The binder covers a patch of an ASCH domain-containing protein where a stretch of strand and loop runs beside short helices, mixing nonpolar side chains, charged groups and exposed backbone. The structures and binding effects described here are all computed, and none has been measured.

Target sequence: MILGFKKPFKPKLMDGSKLHSMREDKPGRWKVGMKIQMATGVRTKAYECFRDDLVVTRLQHVEIRYYGKVPGEVLAPVIIVDSKRLDDASVLELARNDGFKTMGEFMEWFDEDFEGKIIHWTDFKY

Starting binder, a 65-residue minibinder: SELEKALENFKKEDPENYEEAKKAVDKVLDLKESGASKEELNKAKKELLKVANLESFVEALAQIQ

Predicted starting complex, target first:
Amino acid sequence: MILGFKKPFKPKLMDGSKLHSMREDKPGRWKVGMKIQMATGVRTKAYECFRDDLVVTRLQHVEIRYYGKVPGEVLAPVIIVDSKRLDDASVLELARNDGFKTMGEFMEWFDEDFEGKIIHWTDFKY
Amino acid sequence: SELEKALENFKKEDPENYEEAKKAVDKVLDLKESGASKEELNKAKKELLKVANLESFVEALAQIQ
């Protein structure tokens, strides 16, 4: 099954520092054991599959909710994986494992409430 | 302070980003001590959260007026 990525993620996918991706999956298309084809330029002439040796090892449910919506207040994400709220250390770990250098980068990408799956291709688990 | 406690834990959890977070924390504390405007203080808080937008930092920053 094809996973499309923006080009800046490719180095982290090749060196193994990005351990998973988070995607909406309301139809339930992802299953443990599926072969992953990692590509850039999906649905374009510049299509490139750059890695195809990984499989889905684990699926976990994830929700991201922004806390502290009072005007003028600073926001932090509340992240719930398989019904367990992550503490600060685990939130940092999830952002890092998903290929972000900082929480700011993470929030620029996940800038609103999100619900979906963590698609793993390592032995890591939350 | 609560902000310094959050930074101490951050050093353990994200050592690669610790120095940037420390600079941003020091800026917030320096501005508070110098009596900077609310606008200037809030700007420094937002810069800190670009590196460390976590509940512990949000809670600590809420104590700083």

Each mutant makes one substitution in the incumbent, the best binder so far, and is compared with it.

## Mutant 1: E13I

Problem: What happens when E13I puts a branched hydrocarbon in the binder's first helix?

Solution: Predicted affinity rises sharply, and this mutant becomes the incumbent. Glu13 rests against target Ala89, whereas Ile13 also reaches Asp88 and Leu92, keeping the backbone hydrogen bond to Arg96. Binder Phe10 and Leu54 lose contact with Leu92, but isoleucine probably covers this largely nonpolar spot better than a carboxylate can.

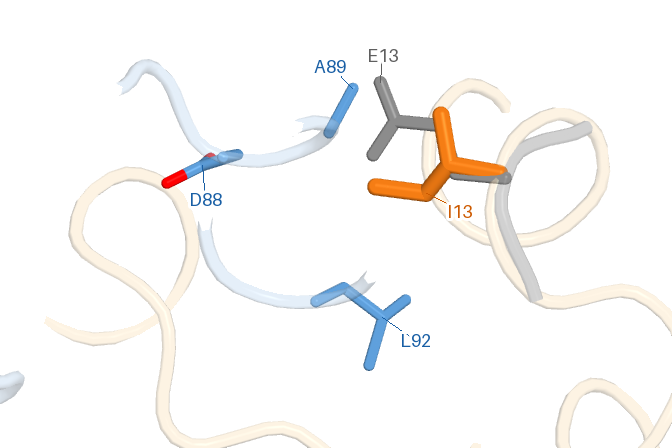
E13I beside target Asp88, Ala89 and Leu92, with the old side chain gray, the new one orange and target residues blue. These views use one predicted model apiece and draw its polar contacts as dashes; the description keeps to bonds found in a majority of the models.

## Mutant 2: L54M

Problem: How does L54M fare in the loop before the binder's fourth helix?

Solution: It is predicted to weaken binding greatly. Leu54 nestles against target Asp88, Val91 and Met103, but with methionine the binder cannot be placed reliably. Leucine's compact, branched shape may matter as much as its hydrophobicity.

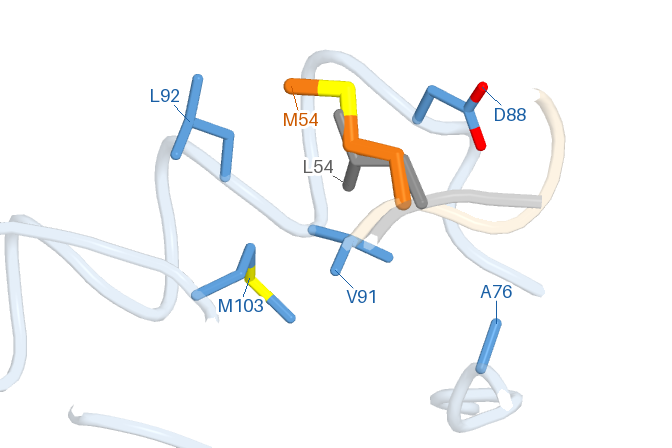
L54M with target Asp88, Val91 and Met103.

## Mutant 3: D14M

Problem: What follows when D14M removes a charge from the loop after the binder's first helix?

Solution: A large predicted loss follows. In the incumbent, Asp14 touches target Leu92 and forms a salt bridge with Arg96. Methionine cannot make that bridge, which may explain why the mutant has no dependable binding arrangement.

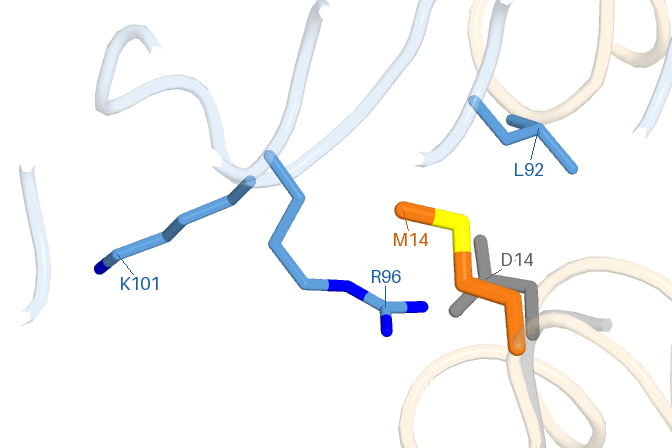
D14M with target Leu92, Arg96 and Lys101.

## Mutant 4: E55H

Problem: What does E55H do at the start of the binder's fourth helix?

Solution: It is predicted to impair binding. Glu55 forms a salt bridge with target Arg85 but lies near the like-charged Asp88. His55 gives up both, contacts Ala76 and Pro77, and hydrogen bonds to the Pro77 backbone, while binder Leu54 trades Val91 for Leu92. The new contacts apparently fail to repay the lost bridge.

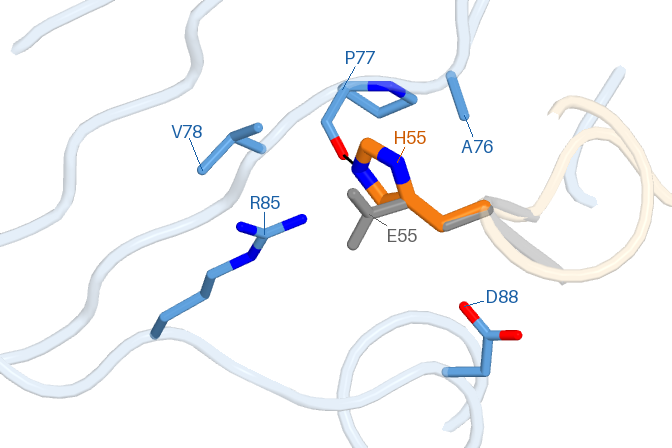
E55H with target Ala76, Pro77, Arg85 and Asp88.

## Mutant 5: L54F

Problem: How does an aromatic ring, introduced by L54F, suit the loop before the binder's fourth helix?

Solution: Predicted affinity falls steeply. Leucine's contacts with target Asp88, Val91 and Met103 give way to an uncertain placement of the whole binder. Taken with methionine, this suggests a hollow that is selective about shape.

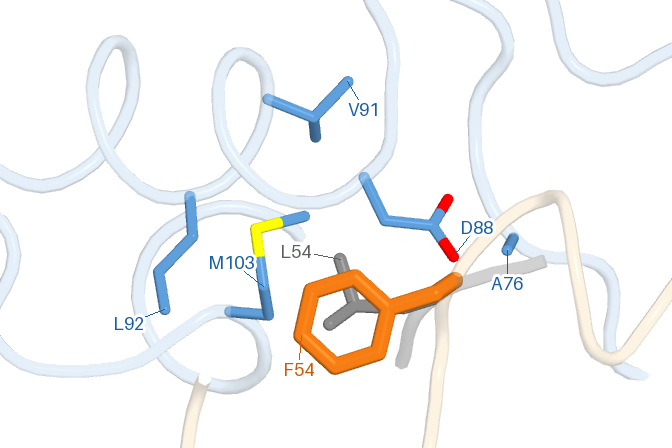
L54F with target Asp88, Val91 and Met103.

## Mutant 6: N53R

Problem: What comes of N53R, which puts a long, positive side chain in the same binder loop?

Solution: The predicted loss is large. Asn53 hydrogen bonds to the backbone of target Leu75 and Ala76. Arg53 lies along Val74, Leu75, Ala76 and Met107 without those bonds, probably leaving a charge poorly compensated in nonpolar surroundings.

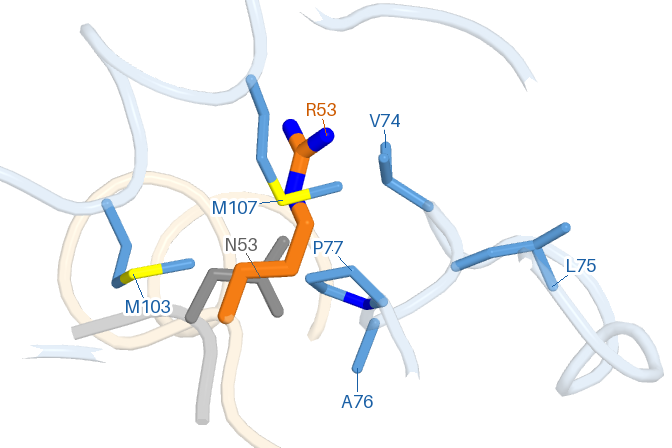
N53R with target Val74, Leu75, Ala76 and Met107.

## Mutant 7: E55Q

Problem: What if E55Q turns the acid opening the binder's fourth helix into an amide?

Solution: The substitution is predicted to strengthen binding greatly and is carried forward. Gln55 gives up the bridge to target Arg85 and the repulsion from Asp88, hydrogen bonds to the Tyr67 and Ala76 backbone, and contacts Val78. Binder Lys45 gains a salt bridge with target Glu73, and binder Val58 reaches Gly68 and Val74. Since histidine also removes the acid, the amide's fit to the backbone likely makes the difference.

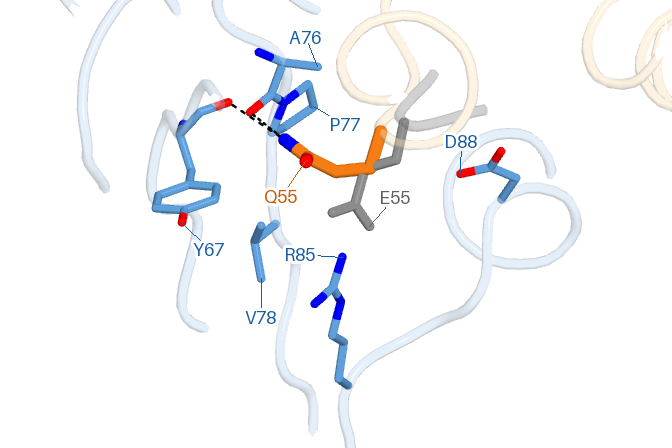
E55Q with target Tyr67, Ala76, Val78, Arg85 and Asp88.

## Mutant 8: V51E

Problem: How does V51E, adding an acid to the binder's third helix, affect binding?

Solution: Predicted affinity drops sharply. Val51 only grazes target Met103, yet glutamate leaves the binder without a reliable placement. A charge may be costly beside this nonpolar residue, though so light a contact explains little.

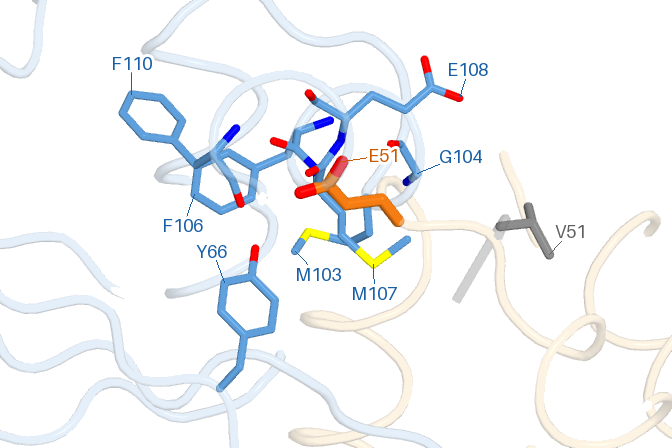
V51E laid onto the incumbent's pose, with target Met103, Gly104 and Met107.

## Mutant 9: E59L

Problem: What results when E59L makes the binder's fourth helix more hydrophobic?

Solution: The result is a large predicted loss. Glu59 lies against target Lys69, whereas leucine finds no consistent partner. The Lys45 bridge to target Glu73 and the Gln55 bond to target Tyr67 also disappear. An acid presumably suits the neighboring lysine better.

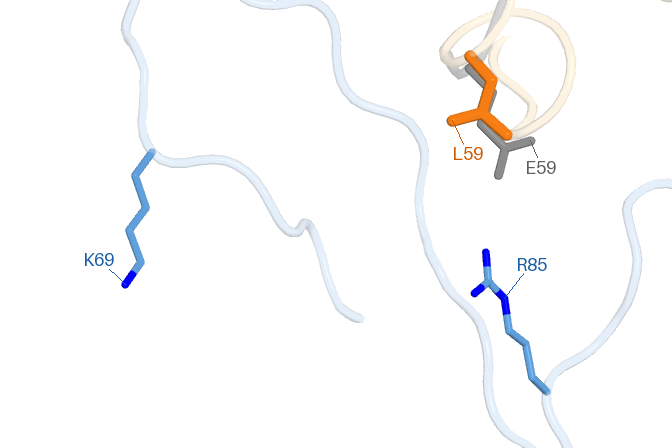
E59L with target Lys69 and Arg85.

## Mutant 10: K46L

Problem: How does K46L fare in the binder's third helix?

Solution: It is predicted to impair binding severely. Lysine and leucine both touch target Val74, so the local contact offers no explanation. Elsewhere, binder Lys45 loses target Glu73 and binder Gln55 loses Tyr67 and Val78, suggesting a shifted interface.

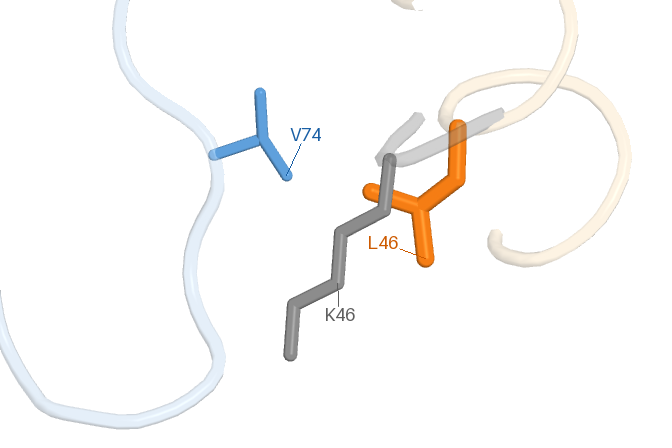
K46L with target Val74.

## Mutant 11: N42W

Problem: What does the bulky substitution N42W do earlier in that binder helix?

Solution: Predicted affinity falls a long way. Asn42 brushes target Glu73, and tryptophan merely skims Gly72, so little of the ring is used. The binder's salt bridge to Glu73 and hydrogen bond to Tyr67 vanish, perhaps because the bulk displaces it.

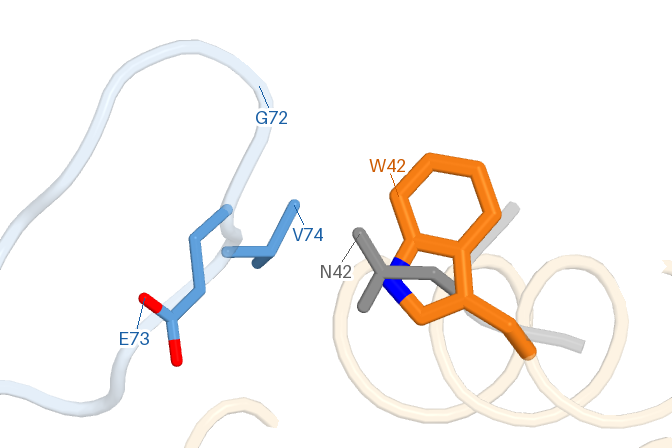
N42W with target Gly72, Glu73 and Val74.

## Mutant 12: N17Q

Problem: What happens when N17Q lengthens an amide in the binder's second helix?

Solution: It is predicted to improve binding, and the mutant becomes the incumbent. Asn17 hydrogen bonds to the backbone of target Lys101, while Gln17 rests against Thr102 instead. Binder Lys50 also loses its backbone bond to target Gly104, so the contacts do not readily explain the gain.

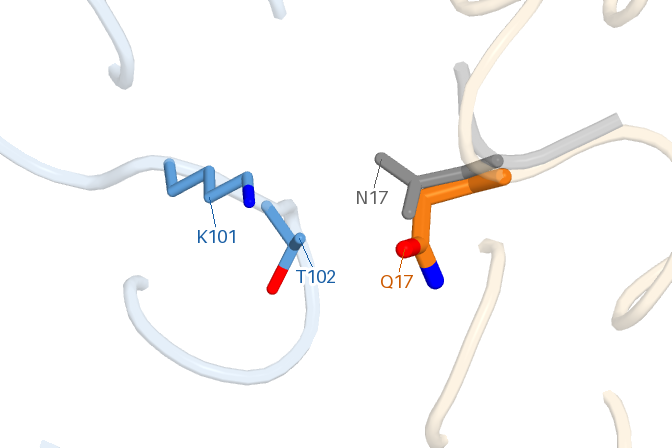
N17Q with target Lys101 and Thr102.

## Mutant 13: Q17M

Problem: How does Q17M, a nonpolar replacement of similar length, compare?

Solution: It brings a large predicted loss. Methionine touches target Thr102 just as glutamine does, though binder Val58 slips off target Val74. Both amides do better here, hinting that this position needs a polar tip.

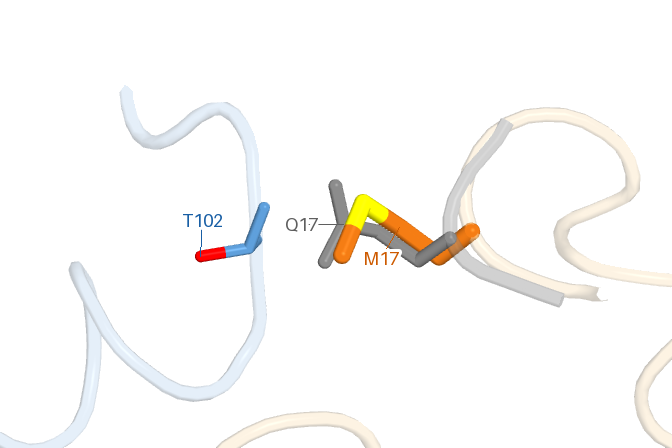
Q17M with target Thr102.

## Mutant 14: Q55D

Problem: What does Q55D do by placing a short acid at the start of the binder's fourth helix?

Solution: Binding is predicted to weaken greatly. Gln55 bonds to the backbone of target Tyr67 and Ala76, whereas the aspartate mutant cannot be positioned with confidence. Aspartate is shorter, cannot donate side-chain hydrogen bonds and restores negative charge near target Asp88, all plausible costs.

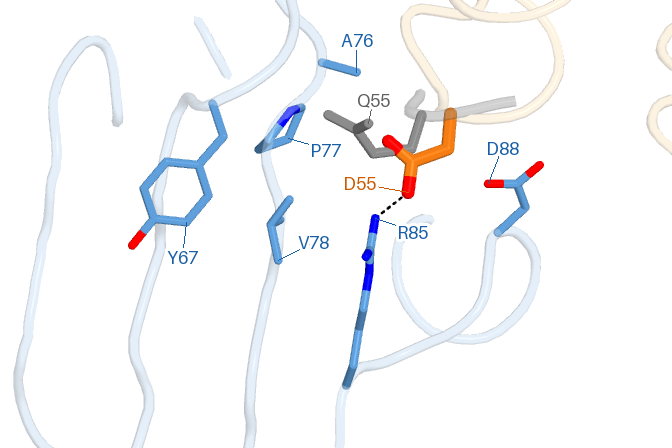
Q55D with target Tyr67, Ala76, Arg85 and Asp88.

## Mutant 15: N42F

Problem: How does N42F fare in the binder's third helix?

Solution: Predicted affinity falls sharply. Asn42 contacts target Glu73, and phenylalanine spreads across Gly72, Glu73 and Val74. However, binder Lys45, Lys46 and Gln55 lose target Glu73, Val74 and Tyr67, respectively. Like tryptophan, the ring seems to disturb more useful interactions.

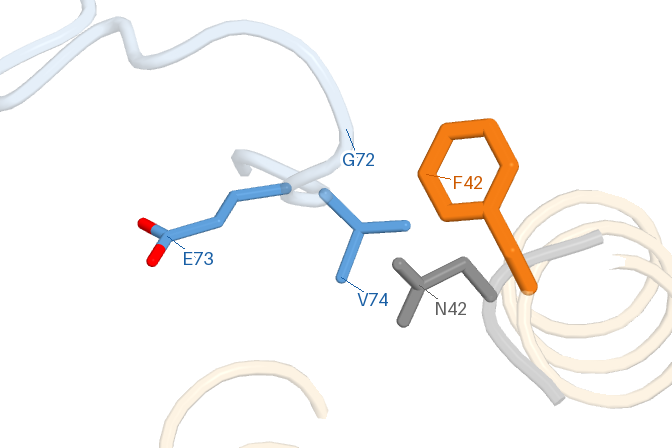
N42F with target Gly72, Glu73 and Val74.

## Mutant 16: I13L

Problem: What follows when I13L exchanges one isomer for another in the binder's first helix?

Solution: There is a large predicted loss. Leucine keeps isoleucine's contacts with target Asp88 and Ala89 but misses Leu92, as glutamate does. The distant bonds to target Glu73 and Tyr67 also go. Isoleucine's branching probably supplies a fit that hydrophobicity alone cannot.

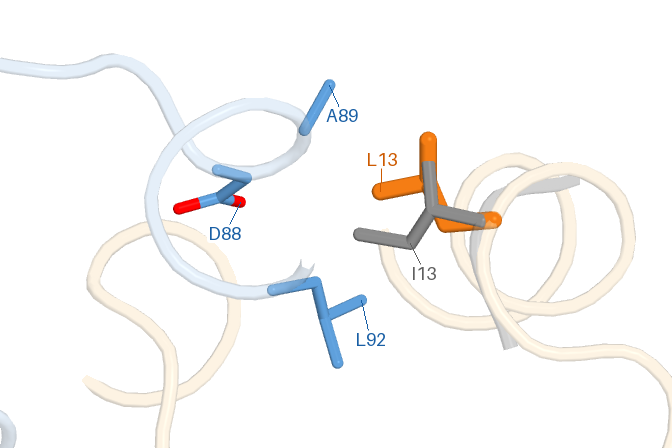
I13L with target Asp88, Ala89 and Leu92.

## Mutant 17: I13P

Problem: What does I13P do at the same binder position?

Solution: It is predicted to impair binding heavily. Ile13 covers target Asp88, Ala89 and Leu92, while the proline mutant has no trustworthy placement. Proline may distort the helix whose backbone bonds to target Arg96, and probably cannot reach as far.

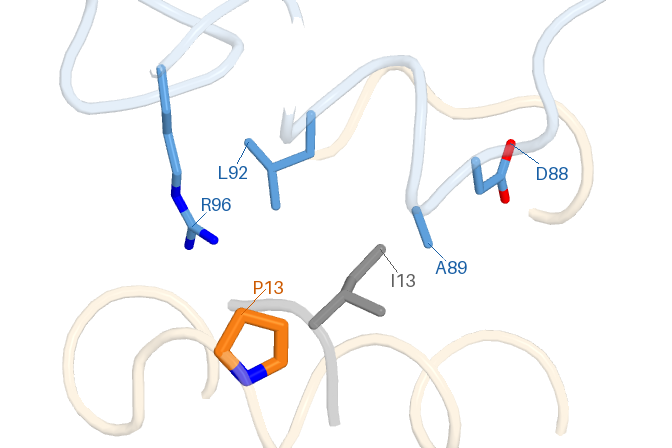
I13P laid onto the incumbent's pose, with target Asp88, Ala89, Leu92 and Arg96.

## Mutant 18: K50H

Problem: How does K50H affect binding from late in the binder's third helix?

Solution: Predicted affinity drops steeply. Lys50 lightly touches target Gly104 and Met107, whereas His50 settles against Gly104 with a backbone-to-backbone hydrogen bond. Meanwhile binder Lys45, Lys46 and Asn53 lose target Glu73, Val74 and Met107, respectively, so the closer local contact may come at its neighbors' expense.

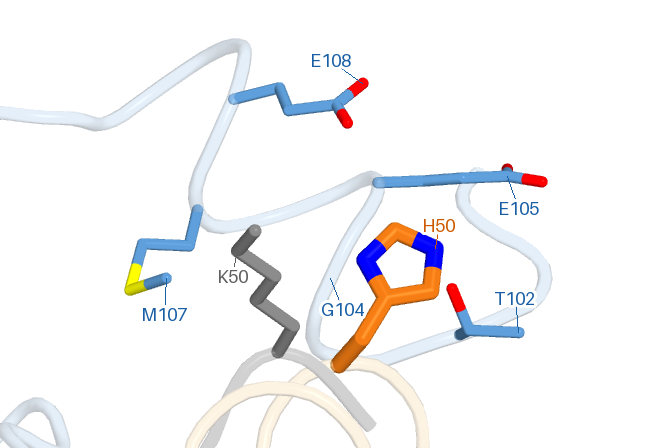
K50H with target Gly104, Met107 and Glu108.

## What this target wants

The best design carries E13I, E55Q and N17Q. Its modelled interface is confident, and it is predicted to bind far better than the starting binder.

Final binder: SELEKALENFKKIDPEQYEEAKKAVDKVLDLKESGASKEELNKAKKELLKVANLQSFVEALAQIQ

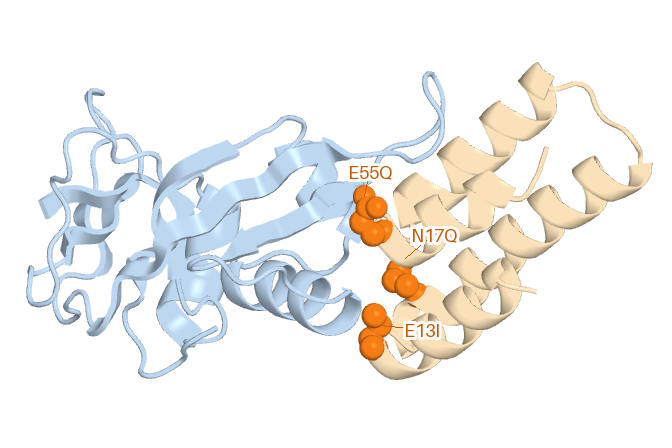
The final complex, with the target pale blue, the binder pale orange and the side chains that differ from the start as orange spheres.

Against the target's helices, the predictions favor precisely shaped hydrophobic residues: isoleucine at binder position 13 over Ala89 and Leu92, and leucine at 54 against Val91 and Met103. Nearby, they favor an acid at 14 to pair with target Arg96 and glutamine at 17 beside target Thr102.

Along the target's strands and loops, they favor glutamine at binder position 55 for the Tyr67 and Ala76 backbone, a small amide at 53 and an acid at 59 near Lys69. Binder Lys45 pairs with target Glu73, while binder Lys46, Leu49 and Val58 cover target Val74.

The predictions disfavor rings at binder positions 42, 50, 54 and 55, charge at 51 and 53, proline at 13, and nonpolar replacements at 14, 17, 46 and 59. They also discourage gaining a local contact at the cost of the bonds to target Glu73 and Tyr67.